Side-chain requirements of a nanobody against a ubiquitin-like domain

A site that pairs a strand with a neighbouring helix poses a mixed chemical problem: a binder must cover nonpolar side chains while finding partners for the polar groups from which it displaces water. The site studied here belonged to a ubiquitin-like domain-containing protein from Mucorineae, and the binder was a 120-residue nanobody. All structures and binding outcomes were computed rather than measured.

Target sequence: MISFEVKWGTKKFDIELTQEAFDTMTVSDLKSKCQQLTEVEPQFMKLIVKGAILKEDTQLIKDTKIGQGSKIMLMGGSKTHISVAKTPPKADAPIATRLQWTRNLRESVLRPDIKRYEKQVNEHLAQASPELKQTNQLINYGNYMHEKLMHILQQLDTMPEVNDKERIERKANVKDTEALLDVIEGIKAKLINITK

Starting nanobody: QVQLQESGGGLVQPGGSLRLSCAASGFTFSNSWMSWVRQAPGEGREWVSSITPDGGVKFYAKSVKGRFTIARDNVKNTLYLLMDSLKSDDTAVYYCAKNPYEGGIRFDSWGQGTQVTVSS

Predicted complex (target, then binder):
């Protein structure tokens, strides 16, 4: 058995492997396993051992400095990584491209996450005695989603008005984003109400 | 339809040992990540340990590393937690859970739990 520690912010956990699993596991495999215990997507996860970032995802972990008793630092902001990893197009990119980016982030990433969040909150509120610690964690996740939607509004606000079609589309993007903010704030209000 | 039934809890003195079991049905146990989660009186649920579907990778919270062992039997559809060197801080209801990260910060399937009490 091979065992080593992973530290992610203030959290620590140990990973224990059979020798066979250790001998065949890649850096990519390790990242995928760590994703199950963190909110960090593997493509934005940095694993640091003895001060060096593991750069080759296809490398076997046995061929790195990872071994028995190793301490690995896992870097990557959990909830902010999805939005940070999709950097906005440059300010001089075509307006249509910039508008498409905001729509894709909102509709392909954030709306599904908000739907999942709403389901989780509704299930939590249906419990006979919802735990206060979990209620506060759900409020904090709602705050995170709010900040992501505000970032979209900030990107839309930086776009110049070029023509009537693009002005109308930007306005629609703003309206759709503000509607999701209302959804998040409504969900958070339900959670805050049960903390009284 | 997922059903998880924990057993094996009880009263034990500090330094003692217990073996928890979780009988699983209503899903393909051998394809699922499985976890143990505990809840002490007046506290939120705390993740304890997880195991991959094939049992090849095990995860432990720092507080239980070296004292607890997670295991699974994919023939019997049973998850185990072998607890050694028990401390008063381990007193909690222990829950078997399916995939602790499915759907974010909640467990969508867990049993009624089994009480573990460590007292002198």
């Amino acid at each position: 058995m091979i065992s080593f520690e992973v530290k992610w912010g203030t959290k620590k956990f140990d990973i224990e492997l059979t020798q066979e699993a250790f001998d065949t596991m890649t850096v990519s495999d390790l990242k995928s396993k760590c994703q199950q215990l963190t909110e960090v997507e593997p493509q934005f996860m940095k694993l640091i051992v003895k001060g060096a970032i593991l750069k080759e995802d296809t490398q076997l972990i046995k061929d790195t400095k990872i071994g028995q008793g190793s301490k690995i630092m896992l870097m990557g902001g959990s909830k902010t990584h999805i939005s940070v990893a999709k950097t906005p197009p440059k300010a001089d990119a075509p307006i249509a491209t910039r508008l498409q980016w905001t729509r894709n982030l909102r509709e392909s990433v954030l709306r599904p996450d908000i739907k999942r969040y709403e389901k989780q909150v509704n299930e939590h509120l249906a419990q006979a005695s919802p735990e206060l610690k979990q209620t506060n964690q759900l409020i904090n996740y709602g705050n995170y989603m709010h900040e992501k939607l505000m970032h979209i509004l900030q990107q839309l606000d930086t776009m110049p008005e070029v023509n009537d079609k693009e002005r109308i589309e930007r306005k629609a993007n703003v309206k759709d984003t503000e509607a999701l903010l209302d959804v998040i704030e409504g969900i958070k209000a339900k959670l805050i109400n049960i903390t009284k | 339809q997922v059903q998880l039934q924990e057993s094996g809890g009880g009263l034990v003195q500090p330094g003692g040992s217990l073996r928890l079991s979780c009988a699983a049905s209503g899903f393909t146990f051998s394809n699922s990540w499985m976890s143990w989660v505990r809840q002490a009186p007046g506290e939120g649920r705390e993740w304890v340990s997880s195991i991959t579907p094939d049992g090849g990778v095990k995860f432990y919270a720092k507080s239980v590393k070296g004292r607890f062992t997670i295991a699974r039997d994919n023939v019997k559809n049973t998850l185990y937690l072998l607890m050694d060197s028990l401390k008063s801080d381990d007193t909690a209801v222990y829950y078997c859970a399916k995939n602790p990260y499915e759907g974010g910060i909640r467990f969508d399937s867990w049993g009624q739990g089994t009480q573990v009490t460590v007292s002198s």

Residues were numbered sequentially along each chain, not by an antibody scheme. In the starting model, binder W47 and F59 rested against target F13 and L37, while the backbone of binder K58 and Y60 hydrogen-bonded to that of target E16 and D14, respectively. Each trial made one or more swaps in the template, meaning the best binder design up to that point.

Trial 1. The swap I105L changed a CDR3 isoleucine that only grazed target E39. It strengthened predicted binding greatly, and the variant became the template. The leucine lay lightly against target L37 as well as E39. Moving the side-chain branch away from the backbone may have let the loop settle better, although so small a change in contacts did not explain the size of the gain.

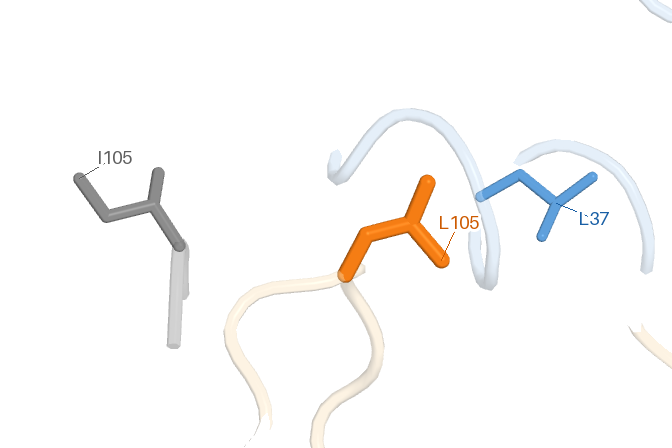
I105L beside target L37, with the old binder laid onto the new pose, the old side chain in gray, the new one in orange and the target in blue. These views use one predicted model apiece and draw its polar contacts as dashes; a bond that most other predictions lack is treated as absent in the text.

Trial 2. G103S gave a small polar side chain to a CDR3 glycine that lightly touched target Q36 and E39. The effect on predicted binding was strongly detrimental, and the template was retained. The serine kept only the faint contact with E39, while binder V57 settled against target L17. Glycine can adopt backbone angles that other residues disfavor, and the loop may have needed that freedom.

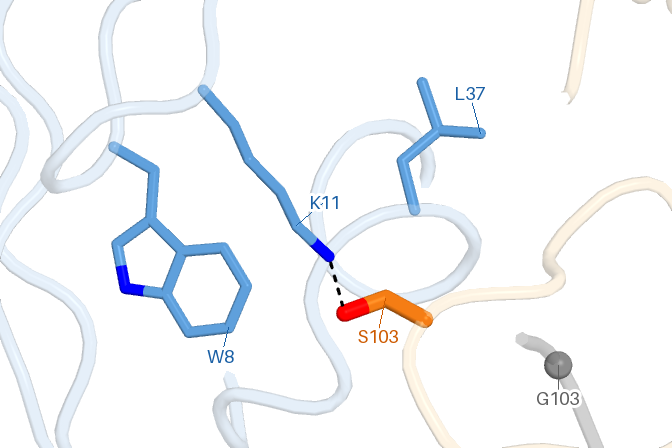
G103S with target W8, K11 and L37, the old binder superposed on the new pose.

Trial 3. G103Y placed an aromatic ring at the same position, where glycine brushed target Q36 and E39. Against the template, the variant lost heavily on predicted affinity and was set aside. The tyrosine lay against target Q35 and E39, and binder V57 again met target L17. Since small and large replacements both fared badly, losing glycine probably cost more than the added packing could repay.

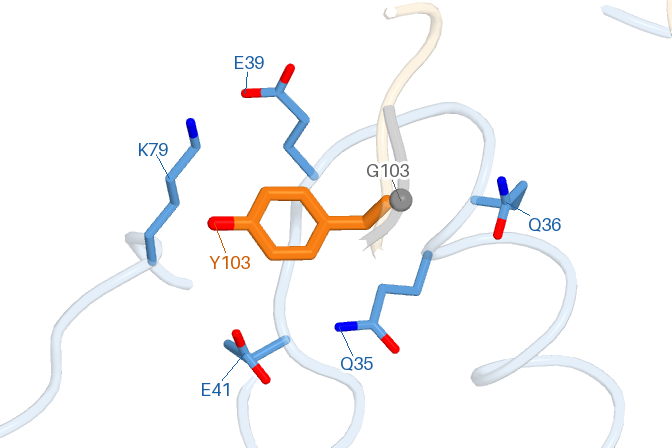
G103Y among target Q35, Q36, E39, E41 and K79.

Trial 4. W33D put a carboxylate in place of the CDR1 tryptophan that covered K33 and Q36 on the target helix. The prediction flagged a loss of affinity, so the tryptophan stayed. The nanobody took a different pose, in which the aspartate packed against and hydrogen-bonded to target Y144 and formed a salt bridge with target K148. The move suggested that the ring had helped hold the original pose.

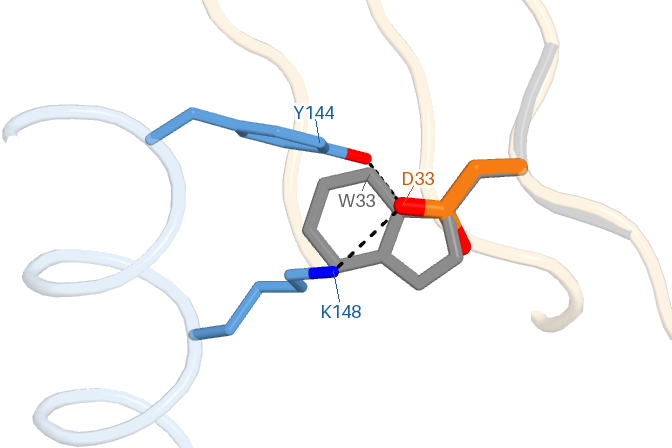
W33D with target Y144 and K148, the old binder laid onto the new pose.

Trial 5. Y101P replaced a CDR3 tyrosine that had no consistent contact with the target. Introducing it raised the computed affinity, and the swap was carried forward. The proline only skimmed target Q36, but binder R106 gained a salt bridge with target E39. Because proline restricts the backbone, the benefit may have come indirectly, through the shape of the loop.

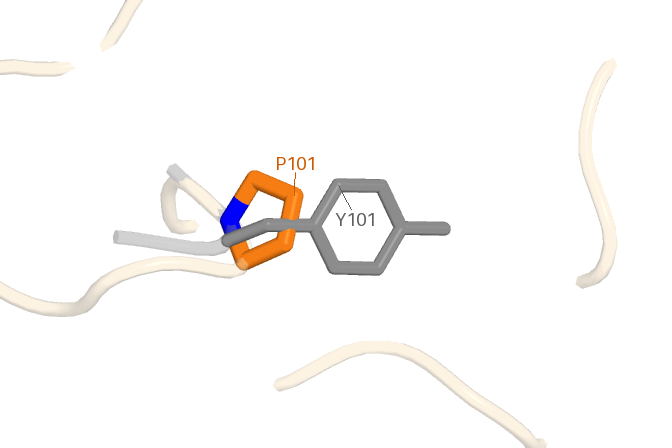
Y101P, with the old binder superposed on the new pose and no target residue near enough to draw.

Trial 6. G56F/P100S/E102Y altered three lightly engaged positions: binder G56 in CDR2 skimmed target E16, L17, T18 and A21, while P100 and E102 in CDR3 grazed target Q36. The variant was predicted to engage the target more strongly than the template did, and replaced it. Binder F56 kept the same faint contacts, and Y102 brushed target Q35. Binder S100 gained a backbone hydrogen bond to target Q36, N99 also bonded to that glutamine, and the G104 backbone paired with the backbone of target Q35 and T38. This network plausibly outweighed the loss of the binder's R106 salt bridge, though no single swap could be credited.

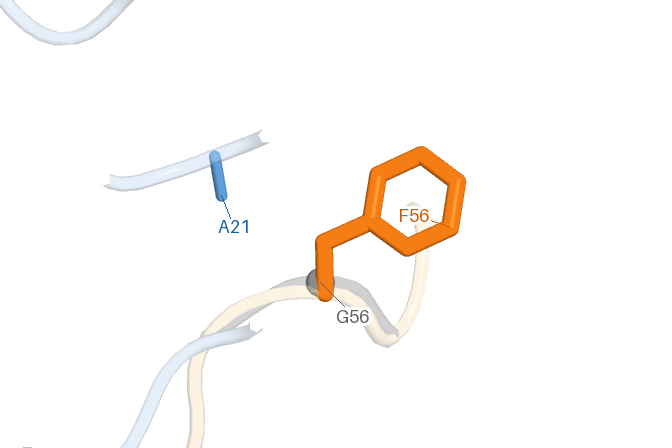
G56F near target A21, the old binder laid onto the new pose.

Trial 7. F56G alone removed the ring that skimmed target E16, L17, T18 and A21. The swap left predicted binding about as it was, and the template kept F56. Glycine made the same marginal contacts, and binder K65 gained a salt bridge with target D14. The ring thus appeared dispensable, pointing to P100S, E102Y or both as the source of the preceding gain.

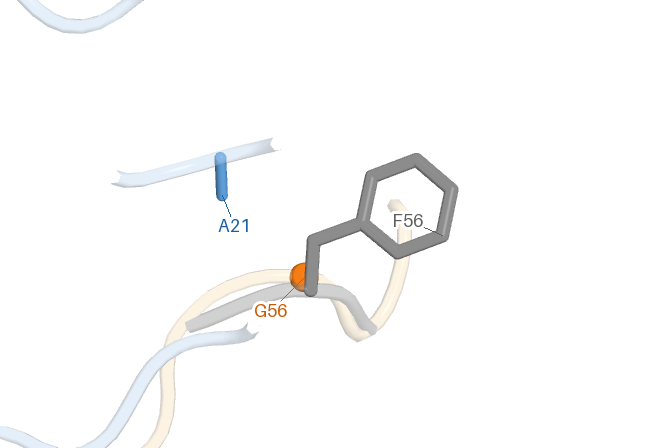
F56G near target A21.

Trial 8. L105F enlarged a leucine that by now packed against target L37 and shared a main-chain hydrogen bond with target Q36. Its effect on modelled binding was unfavorable, and leucine was kept. The phenylalanine preserved these interactions and also reached target K11, so the contacts did not account for the loss. A rigid ring may simply have fitted less comfortably.

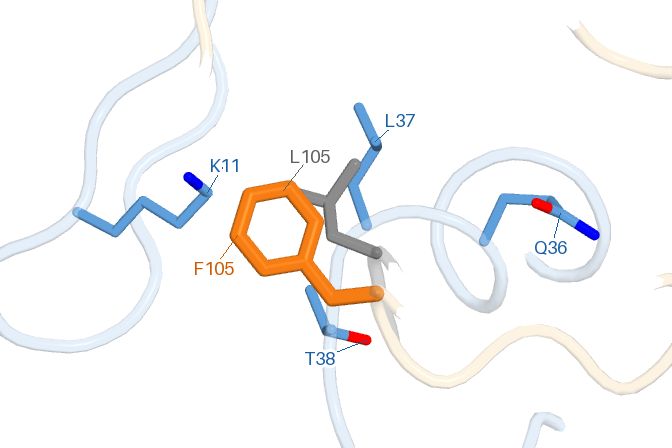
L105F with target K11, Q36, L37 and T38.

Trial 9. W33H/T52S/L105S shrank a residue in each CDR. Binder W33 had covered target K33 and Q36, T52 had leaned on target K33, and L105 had packed against target L37 while bonding to the Q36 backbone. The variant fell far behind the template in predicted affinity and was dropped. The pose shifted: binder H33 packed only against target Q36, S52 had no stable contact, and S105 kept its backbone bond but exchanged the packing for a hydrogen bond to target K11. Binder N99 and S100 also lost their bonds to target Q36. Reduced nonpolar cover of the helix was a likely cause, but the swaps could not be separated.

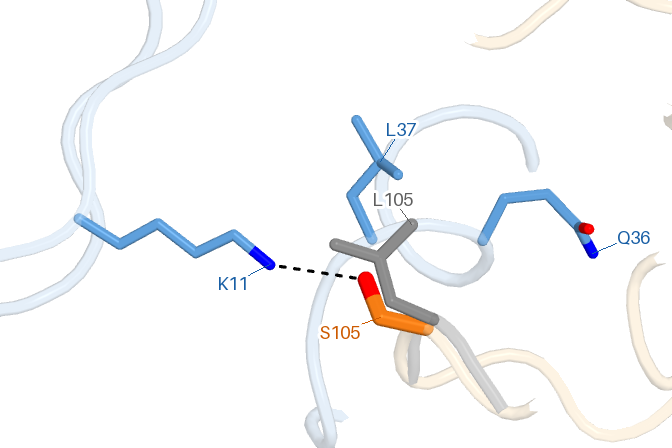
L105S with target K11, Q36 and L37, the old binder superposed on the new pose.

Trial 10. G104Q added a side chain to the CDR3 glycine whose backbone bonded to that of target Q35, Q36 and T38. The prediction signalled a large loss of affinity, and the template stood. The glutamine rested on target E39, but the bond to T38 disappeared, as did those from binder N99 and S100 to target Q36. Glycine probably allowed the close approach that this network required.

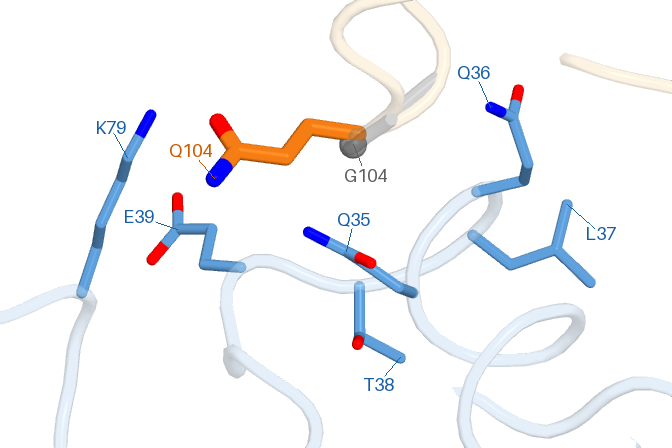
G104Q beside target Q35 to E39 and K79.

Trial 11. G103K put a long cationic side chain on a glycine that now lay lightly against target Q35, Q36 and T38. Introducing it sharply lowered the expected affinity, and it was not adopted. The lysine packed against Q35 and Q36, but binder V57 lost its packing with target L17 and K33, and binder N99 lost its bond to Q36. Serine, tyrosine and lysine differ widely, so their shared result implied a need for glycine's flexibility or small size.

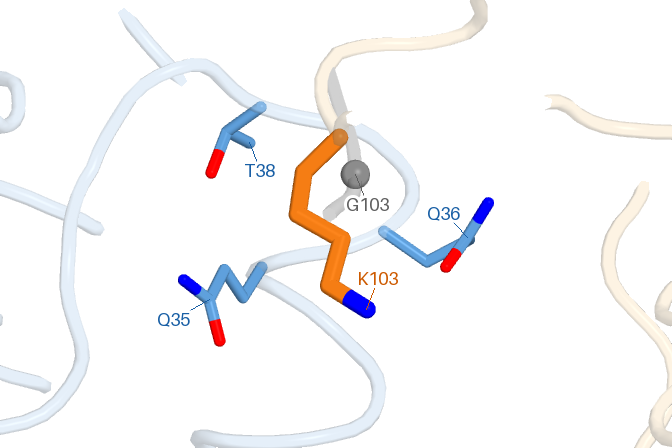
G103K with target Q35, Q36 and T38.

Trial 12. F59K substituted lysine for the CDR2 phenylalanine seated among target F13, I15, K33 and L37. The variant was computed to engage the target far less strongly than the template, which was retained. No reliable pose emerged, so new contacts could not be assigned. The swap presumably removed central hydrophobic packing while bringing a positive charge to a largely nonpolar patch beside a target lysine.

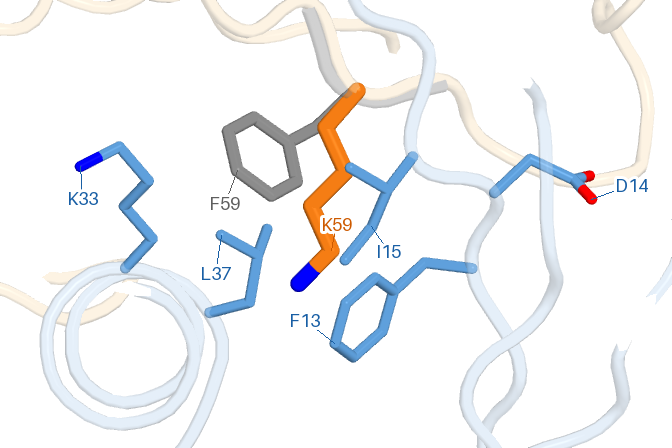
F59K laid onto the earlier design's pose, with target F13, D14, I15, K33 and L37.

Trial 13. W33A cut the tryptophan lying over target K33 and Q36 back to a methyl group. It weakened predicted binding greatly and was not kept. The alanine merely grazed Q36, and binder N99 and S100 lost their hydrogen bonds to that residue. A new salt bridge from binder D54 to target K33 did not compensate. The ring may therefore have both covered the helix and steadied Q36 for CDR3.

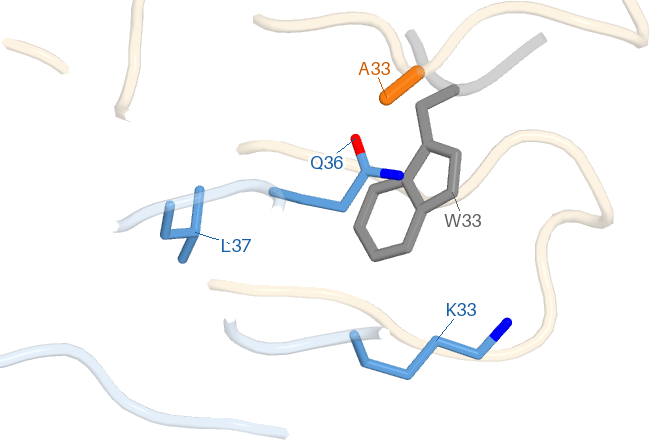
W33A facing target K33, Q36 and L37.

Trial 14. K58R/S100P/Y102A changed a lysine paired through its backbone with target E16, a serine with a backbone hydrogen bond to target Q36, and a tyrosine brushing target Q35. The combined effect on predicted binding was detrimental, leaving the template unchanged. Binder R58 kept the backbone pairing and added a salt bridge to target E16, while P100 and A102 made only faint contacts. Binder K65 traded a hydrogen bond to target S3 for a salt bridge with target D14. The bonds from binder N99 to target Q36 and binder G104 to target Q35 were lost. Proline lacks an amide hydrogen and may have disturbed the CDR3 network, although its contribution was not isolated.

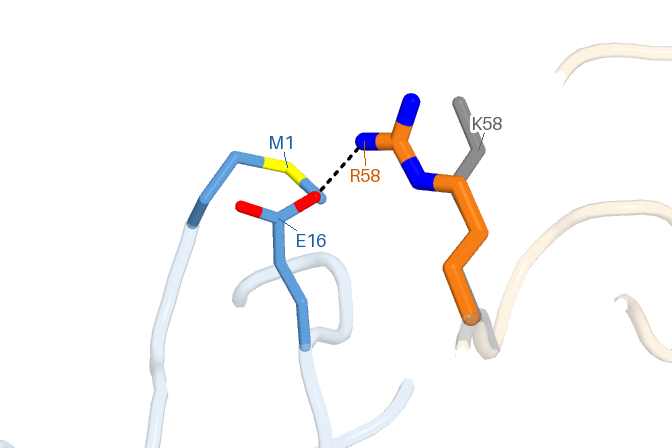
K58R with target M1 and E16.

Trial 15. W33F placed a smaller aromatic ring where tryptophan met target K33 and Q36. Against the template, the variant lost on computed affinity and was set aside. Phenylalanine packed against the same residues, and the penalty was milder than with alanine. This suggested that a benzene ring supplied only part of the useful surface of the indole.

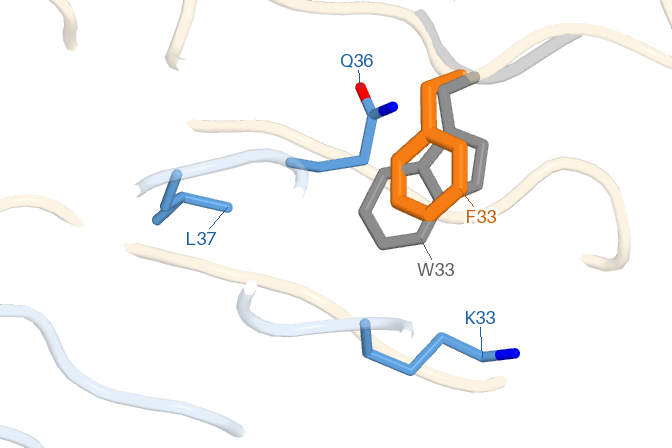
W33F facing target K33, Q36 and L37.

Trial 16. F56Y/P101I/L105S replaced the ring skimming target E16, L17, T18 and A21, the proline grazing target Q36, and the leucine resting on target L37. A loss of affinity was predicted, and the swaps were not carried forward. Binder Y56 and I101 kept the same light contacts, while S105 retained the backbone bond to target Q36 but no longer packed against L37. That lost packing was a plausible cause, though removing the proline could also have contributed.

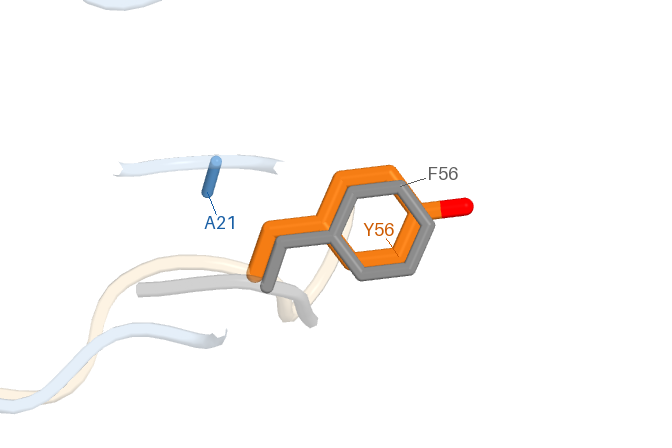
F56Y near target A21.

The best design overall was that of trial 6, which carried G56F/P100S/Y101P/E102Y/I105L. It ranked far above the start in predicted binding, and its interface was modelled with confidence.

Final nanobody: QVQLQESGGGLVQPGGSLRLSCAASGFTFSNSWMSWVRQAPGEGREWVSSITPDGFVKFYAKSVKGRFTIARDNVKNTLYLLMDSLKSDDTAVYYCAKNSPYGGLRFDSWGQGTQVTVSS

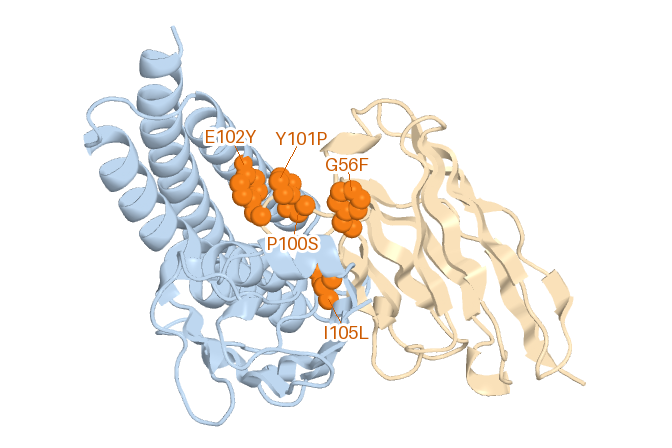
The whole final complex, with the target in pale blue, the binder in pale orange and the side chains that differ from the start as orange spheres.

Taken together, the predictions favored a binder with a hydrophobic ring at position 59, seated with W47 on target F13 and L37, and a broad aromatic at position 33, with tryptophan the best tried, over target K33 and Q36. Along the target strand, binder K58 and Y60 supplied backbone pairing, while K62 and K65 met the target acids E5, D14 and E16, although these contacts were not tested in isolation.

In CDR3, the predictions favored glycine at 103 and 104, proline over tyrosine at 101, and leucine over isoleucine or phenylalanine at 105. With N99 and S100, this loop hydrogen-bonded to target Q35, Q36 and T38 at the end of the helix. Binder position 56 accepted glycine or phenylalanine about equally. The changes to avoid were side chains on the CDR3 glycines, a smaller residue at 33, lysine at 59 and, less certainly, serine at 105 or proline at 100. Added packing or salt bridges did not improve predicted binding when they came at the expense of the CDR3 hydrogen bonds.